Nanobody design against an AbiV family protein

The target is an AbiV family abortive infection protein from Lactobacillaceae: MADFDEVKKLFENTTKFRIRGSEEFNRAIDHVVGQLVDSFTLLENGSYGSAVFLSITAMEETAKTTYAISLPYDPETKKKKEHLVNHTEKHNLAISPVFQLGSRLPDTIGAEKVEEMIEWTHTKQLLEIRNKAVYWEPVEENPTFPNDVFDKRFAQELLMFAIESFDDNLVGFSNYSIELSDKTDDLFDKIRQSYILN

The starting nanobody, numbered sequentially along its chain, is: QVQLVETGGGSVQAGDSLTLSCAASERDVSIASMGWYRQVPGKEREPVAALRLNGGAANYADSVEGRFTISRDNAKNTMYLRMSSLKPEDTAVYYCAALTRTPDGRHKRYWGQGTQVTVSS

In silico complex, binder last:
Amino acid sequence: MADFDEVKKLFENTTKFRIRGSEEFNRAIDHVVGQLVDSFTLLENGSYGSAVFLSITAMEETAKTTYAISLPYDPETKKKKEHLVNHTEKHNLAISPVFQLGSRLPDTIGAEKVEEMIEWTHTKQLLEIRNKAVYWEPVEENPTFPNDVFDKRFAQELLMFAIESFDDNLVGFSNYSIELSDKTDDLFDKIRQSYILN
Amino acid sequence: QVQLVETGGGSVQAGDSLTLSCAASERDVSIASMGWYRQVPGKEREPVAALRLNGGAANYADSVEGRFTISRDNAKNTMYLRMSSLKPEDTAVYYCAALTRTPDGRHKRYWGQGTQVTVSS
Repeated sequence: MADFDEVKKLFENTTKFRIRGSEEFNRAIDHVVGQLVDSFTLLENGSYGSAVFLSITAMEETAKTTYAISLPYDPETKKKKEHLVNHTEKHNLAISPVFQLGSRLPDTIGAEKVEEMIEWTHTKQLLEIRNKAVYWEPVEENPTFPNDVFDKRFAQELLMFAIESFDDNLVGFSNYSIELSDKTDDLFDKIRQSYILN
Repeated sequence: QVQLVETGGGSVQAGDSLTLSCAASERDVSIASMGWYRQVPGKEREPVAALRLNGGAANYADSVEGRFTISRDNAKNTMYLRMSSLKPEDTAVYYCAALTRTPDGRHKRYWGQGTQVTVSS
């Protein structure tokens, strides 16, 4: 089994700093959008497990960035920055505002599917999906590999979900984020067109 | 369509405080975030502070962090910028902006007309 605790320790170290202005924010969202674009590249190449993993990672980085900009300057409460350290909390935060402002995702994949995906963060299922996207598993009859578990349709749904998480959480905090959202909107449309044709 | 009305600008001395207000006329709750920008003549408009309306996240320019606070009254659809410890360098026209999201998920920004803030030595 993979050493999940080492991954958690990396996030613990990175979640202790805050974003100190628009320049650092713009670099953080470039990083997130880069992961979304890279997930699409993996998806187009048929690397569905890797695409799923990177889409979930982009959601986690979205949550970390949202948390880093949400902490008001308060000299007396600096220690509140220590709470965002595990994947489940990051998954919950990444989803929480999603789907309050628009309808393109539920119009594409169905409102029931969207509700199911939201529930995955409350039941730790996104964590299970993340682990299955990276690691092969020995089973009595046959090993299970990531591309045996995830198909194109699932990877498309999850990447569209991750794009909406980025949009709902981070777009609007700088001029650059609005310019960048044109790129992620175009990416969403491209995935949607392929998804509808499936 | 969103209309934004800024109030609260004026002339003050260095070290004084001002609070700017931005009232949004749109009753539709499609506004995703609101923010303040400022412009000095001959320069580009630059961000000062932004507030995500869902969840209350705020971001500040380095030059104003610790001195300025953005907040919102949800019931009145009004955003505030509390500016303290004002410096001559804060002299600018301050613009309110709102970001909305259309049903197809695209973003559209609306601007107010601006309010002058002047800080004398």

Every structure and every verdict on binding here comes from computation, with no experimental measurement behind it.

Round 1. We begin with L99A/G105N in CDR3, and predicted affinity decreases relative to the starting nanobody, our reference. L99 rests against the target's V171 and I178, while G105 only grazes the target. The mutant has no reliable modelled pose, so we cannot say which mutation is responsible, and both are dropped.

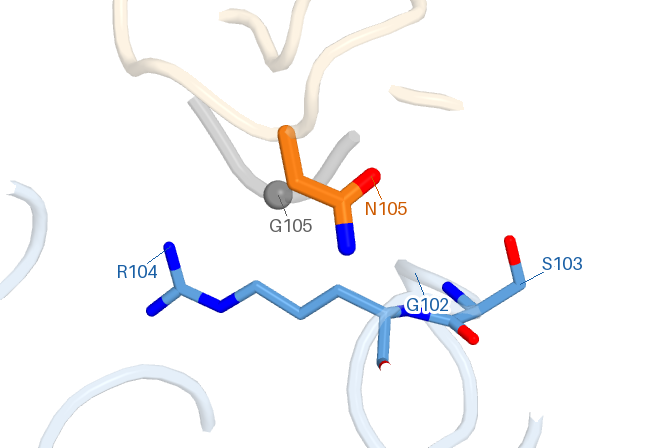
G105N beside target G102, S103 and R104, with the old side chain gray, the new one orange and the target blue. The close-ups each come from a single predicted structure, whose polar contacts are dashed; a bond that most other predictions lack is treated as absent in the text.

Round 2. A32S/A58T leaves predicted affinity essentially unchanged. In CDR1, serine lies against target L101 just as alanine does. In CDR2, position 58 stays at the fringe of target I69, S70 and F173. Neither new hydroxyl finds a partner across the interface, and we keep the reference.

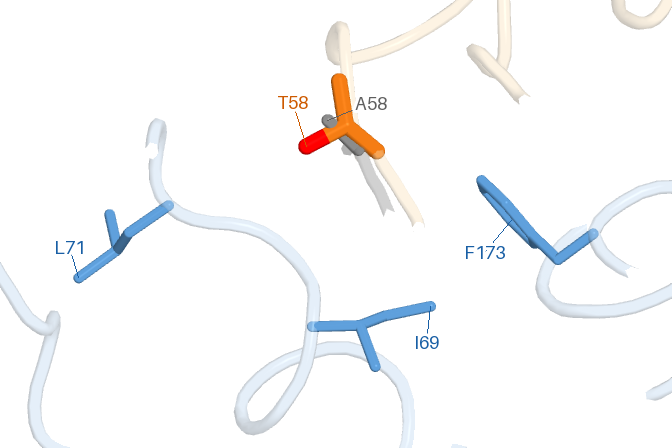
A58T with target I69, L71 and F173.

Round 3. The calculation is indifferent to R106K in CDR3. Arginine forms salt bridges with target D186 and D189, whereas lysine merely brushes D185. Elsewhere, binder R52 and E65 pick up packing and R109 loses some. Either these changes offset the loss or the bridges contribute little. R106 stays.

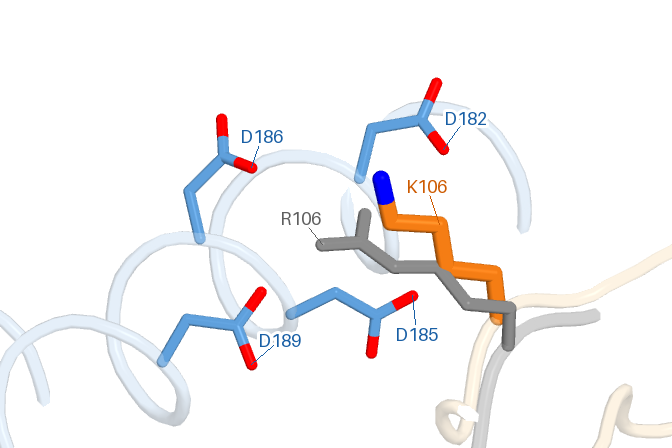
R106K near target D182, D185, D186 and D189.

Round 4. With A50E/A57D in CDR2, predicted affinity holds steady. Glutamate still lies against target F173, but aspartate leaves the I69, S70 and F173 patch and just reaches L93. The pose shifts, and binder R109 trades its hydrogen bond with target N175 for one with the G172 backbone. The rearrangement may accommodate the charges, but we keep neither mutation.

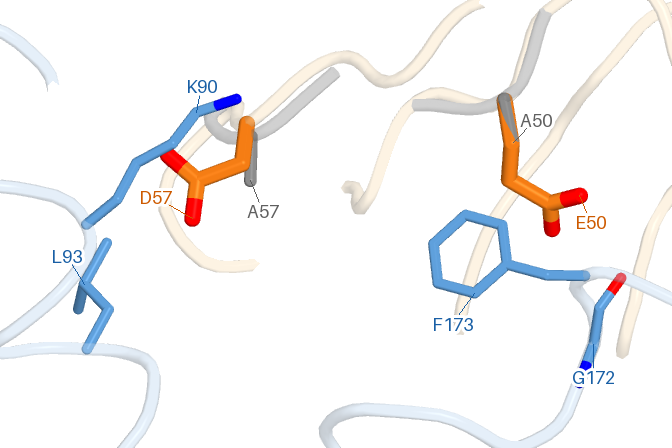
A50E/A57D with target K90, L93, G172 and F173, the old binder laid onto the new pose.

Round 5. S33A/L99F is disfavored by the calculation. In the reference, S33 of CDR1 skims target V171 and G172, and L99 sits against V171 and I178. A phenyl ring may be too bulky there, but with two mutations and no trustworthy pose, that remains a guess. The reference stands.

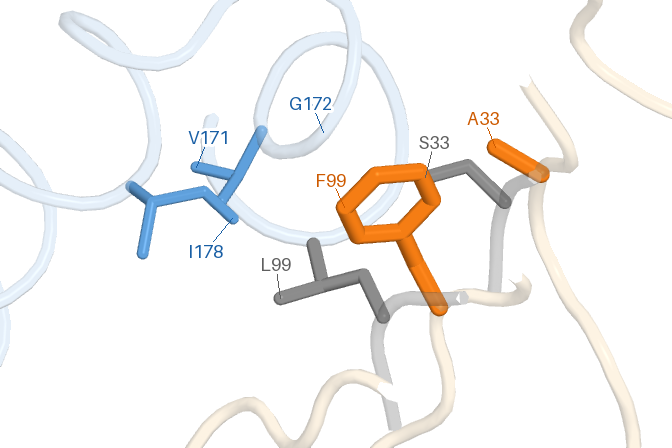
S33A/L99F near target V171, G172 and I178.

Round 6. N54P in CDR2 makes no appreciable difference to predicted affinity. Asparagine contacts target P97, and the proline ring extends that contact to Q100 and L101. Touching more of this loop evidently does not guarantee a gain, and N54 remains.

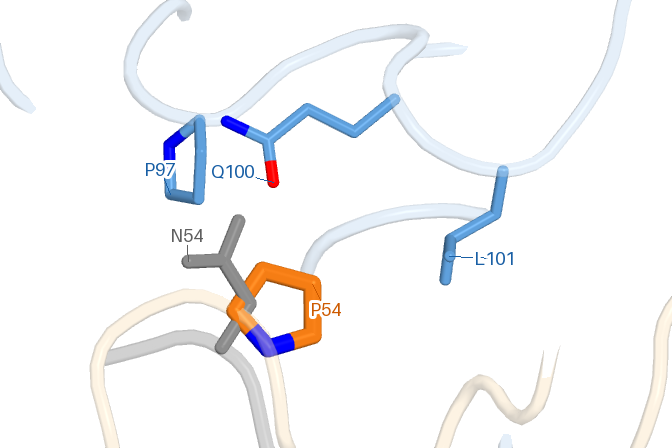
N54P with target P97, Q100 and L101.

Round 7. For R109A in CDR3, predicted affinity stays level. Alanine keeps the contact with target I178 but loses the hydrogen bond to N175, and binder H107 loses its bond to target S181. New polar contacts from framework residues Y37, R45 and D62 may compensate. The reference is unchanged.

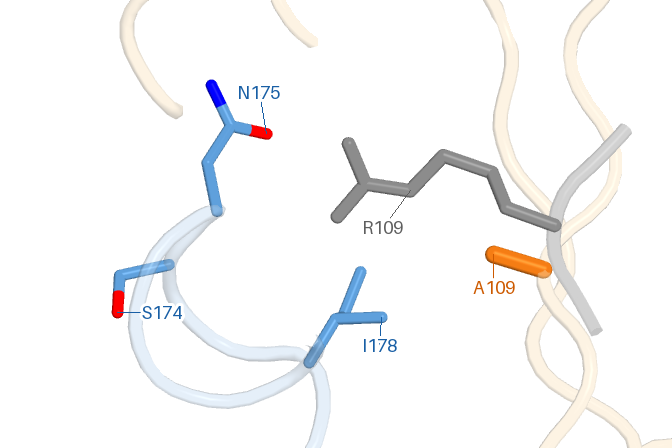
R109A beside target S174, N175 and I178.

Round 8. At the same position, R109M is neither favored nor disfavored by the calculation. Methionine also keeps target I178 and gives up N175, this time with no gains elsewhere. That hydrogen bond therefore looks dispensable, although we continue with arginine.

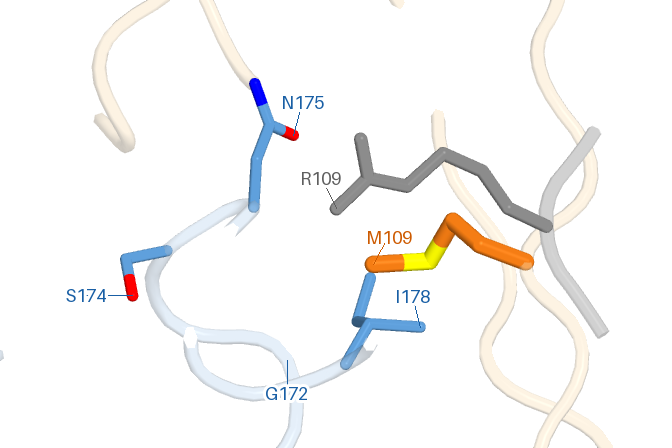
R109M with target G172, S174, N175 and I178.

Round 9. Next comes S33T in CDR1, and predicted affinity increases. Where serine hardly reaches the target, threonine packs against G172 and hydrogen-bonds to the V171 backbone. Glycine has no side chain, so the added methyl plausibly fills space over the exposed backbone. This design becomes the reference.

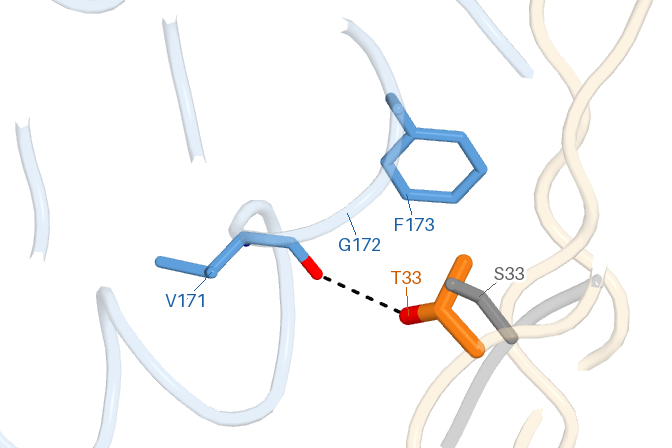
S33T at target V171, G172 and F173.

Round 10. L99A, now alone, is disfavored by the calculation. Leucine covers target V171 and I178, while alanine loses the first and scarcely reaches the second. Shortening the side chain probably leaves a hydrophobic gap, which could also have contributed in round 1. We retain L99.

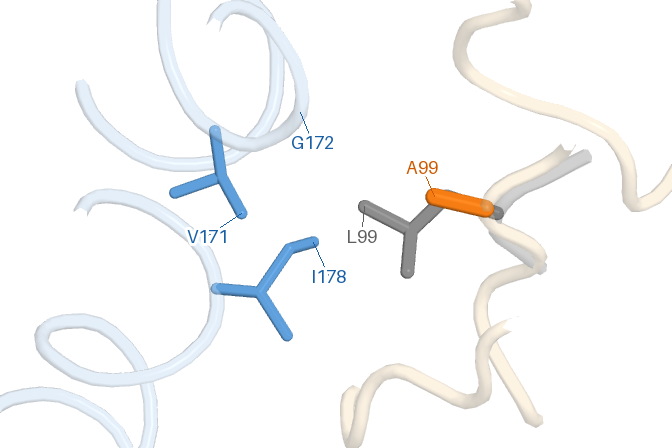
L99A facing target V171, G172 and I178.

Round 11. Predicted affinity increases with H107F in CDR3. Histidine contacts target V171 and hydrogen-bonds to S181. Phenylalanine gives up that bond and packs against D167, V171 and S181. Binder P103 gains backbone-to-backbone hydrogen bonds with target S103 and R104, and R106 gains a salt bridge with D185, although N54 loses target P97. The larger nonpolar ring seems to seat the whole loop better, and it joins the reference.

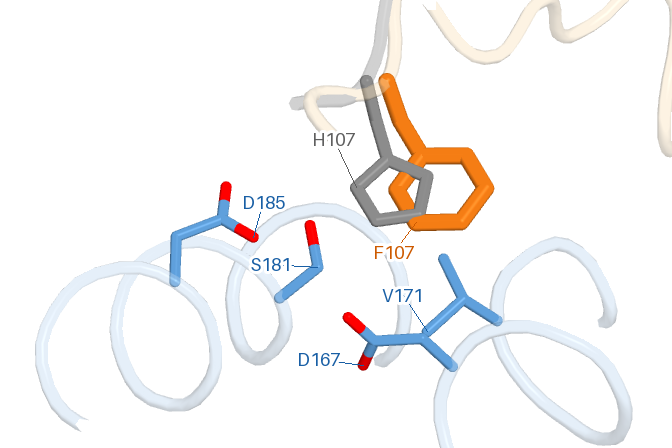
H107F among target D167, V171, S181 and D185.

Round 12. R52L/F107M produces a large decrease in predicted affinity. In CDR2, leucine keeps target F173 but loses N169, and in CDR3, methionine keeps only V171. The pose shifts, binder P103 loses its backbone pairing, and R101 no longer packs against target D167. A new hydrogen bond from the binder's G105 backbone to target R104 does not make up the difference. We cannot divide the blame, and both mutations are discarded.

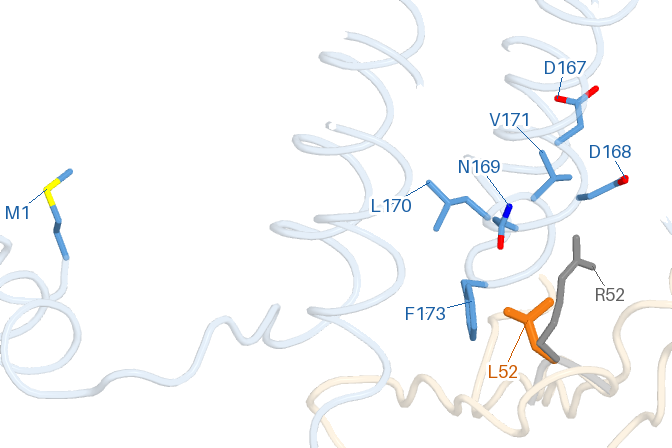
R52L with target M1, D167, D168, N169, L170, V171 and F173.

Round 13. When T33S restores the original serine, predicted affinity decreases. In the current reference, threonine packs against target G172 without the hydrogen bond seen earlier, and serine again only skims the surface. Both have a hydroxyl, so the methyl is the likely source of the advantage. T33 stays.

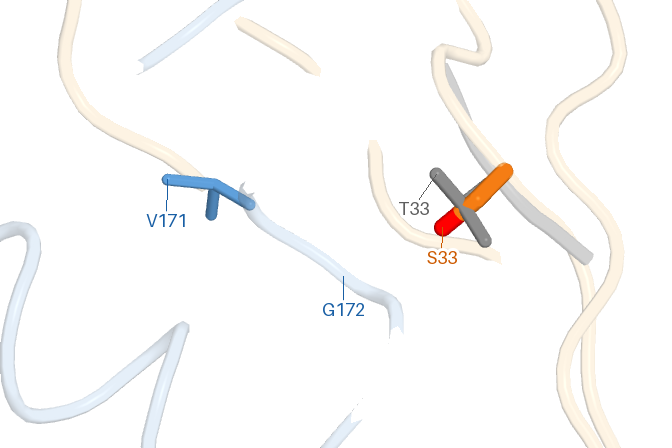
T33S beside target V171 and G172.

Round 14. The calculation disfavors R109E. Glutamate keeps target I178 and loses the N175 hydrogen bond, but so do alanine and methionine, without penalty, on the earlier reference. The contacts alone therefore do not explain this result. A negative charge may be unwelcome near this acidic face of the target, and we keep R109.

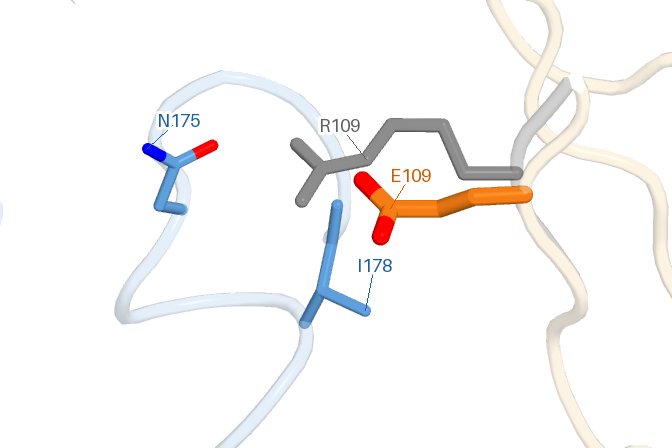
R109E with target N175 and I178.

Round 15. With T33V/A57V, predicted affinity increases. V33 keeps the packing against target G172 without a hydroxyl. In CDR2, A57 has only a glancing contact in this reference, whereas V57 settles against target I69, S70 and F173. Binder R52 and N59 gain hydrogen bonds to the backbones of target N169 and I69, respectively, while Y37 loses its bond to N175. Fuller nonpolar packing is a plausible cause, though neither mutation is tested alone. Both enter the reference.

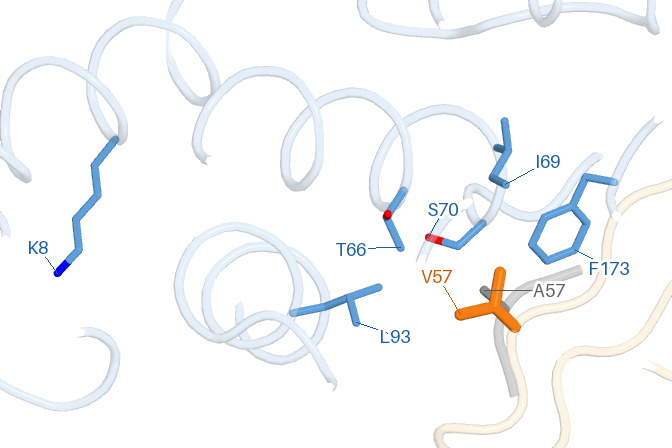
A57V with target K8, T66, I69, S70, L93 and F173.

Round 16. V33F is disfavored by the calculation. The ring extends valine's contact with target G172 to V171 and F173, and binder Y37 regains its hydrogen bond to N175. These added contacts do not account for the decrease, though the ring may crowd a site suited to a compact side chain. We keep V33.

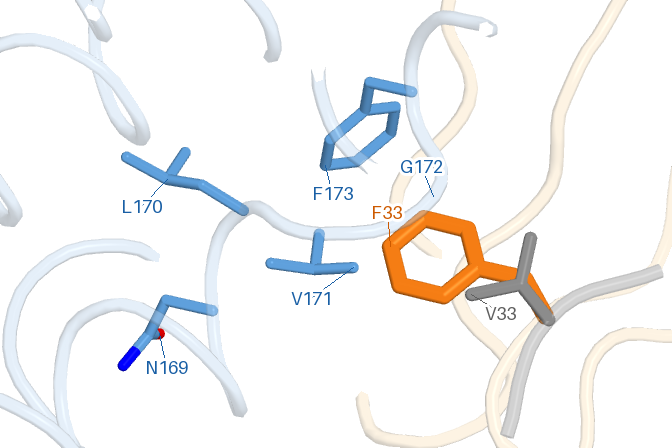
V33F with target N169, L170, V171, G172 and F173.

The best design is the one from round 15, carrying S33V/A57V/H107F relative to the start. Its predicted affinity is far higher than that of the starting nanobody, and its interface is modelled with confidence.

Its sequence is: QVQLVETGGGSVQAGDSLTLSCAASERDVSIAVMGWYRQVPGKEREPVAALRLNGGVANYADSVEGRFTISRDNAKNTMYLRMSSLKPEDTAVYYCAALTRTPDGRFKRYWGQGTQVTVSS

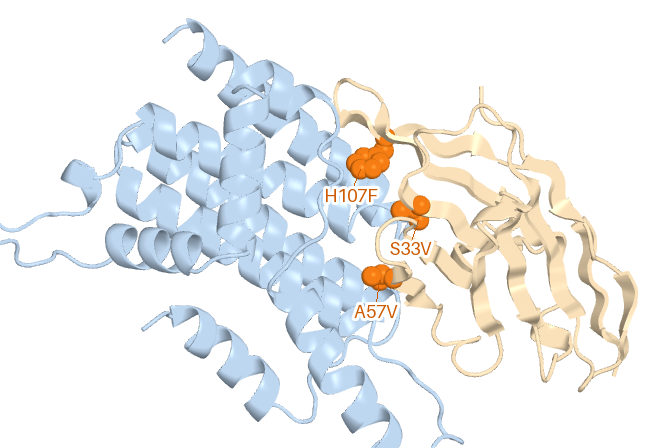
The final complex, with the target pale blue, the binder pale orange and the side chains that differ from the start as orange spheres.

So what does this target want? The predictions favor well-fitted nonpolar side chains around its V171, G172 and F173 loop and nearby I178. On the binder, that means a compact, branched threonine or valine at 33 over G172, leucine at 99 across V171 and I178, and phenylalanine at 107 against D167, V171 and S181. Valine at 57 suits the I69, S70 and F173 patch, although its support comes from a paired mutation.

Polar contacts surround this core in the model. Binder R52 hydrogen-bonds to target N169, and the P103 backbone pairs with target S103 and R104. Binder R101 forms salt bridges with E164, D167 and D168, and R106 with D185, D186 and D189. Positive charge suits these acidic patches, but R101 is never varied, and R106K loses its bridges at no net predicted cost.

The predictions argue against serine or phenylalanine at 33, alanine at 99, glutamate at 109, and the combination R52L/F107M. Above all, they favor side chains that fit their site, since extra contacts alone do not reliably increase predicted affinity.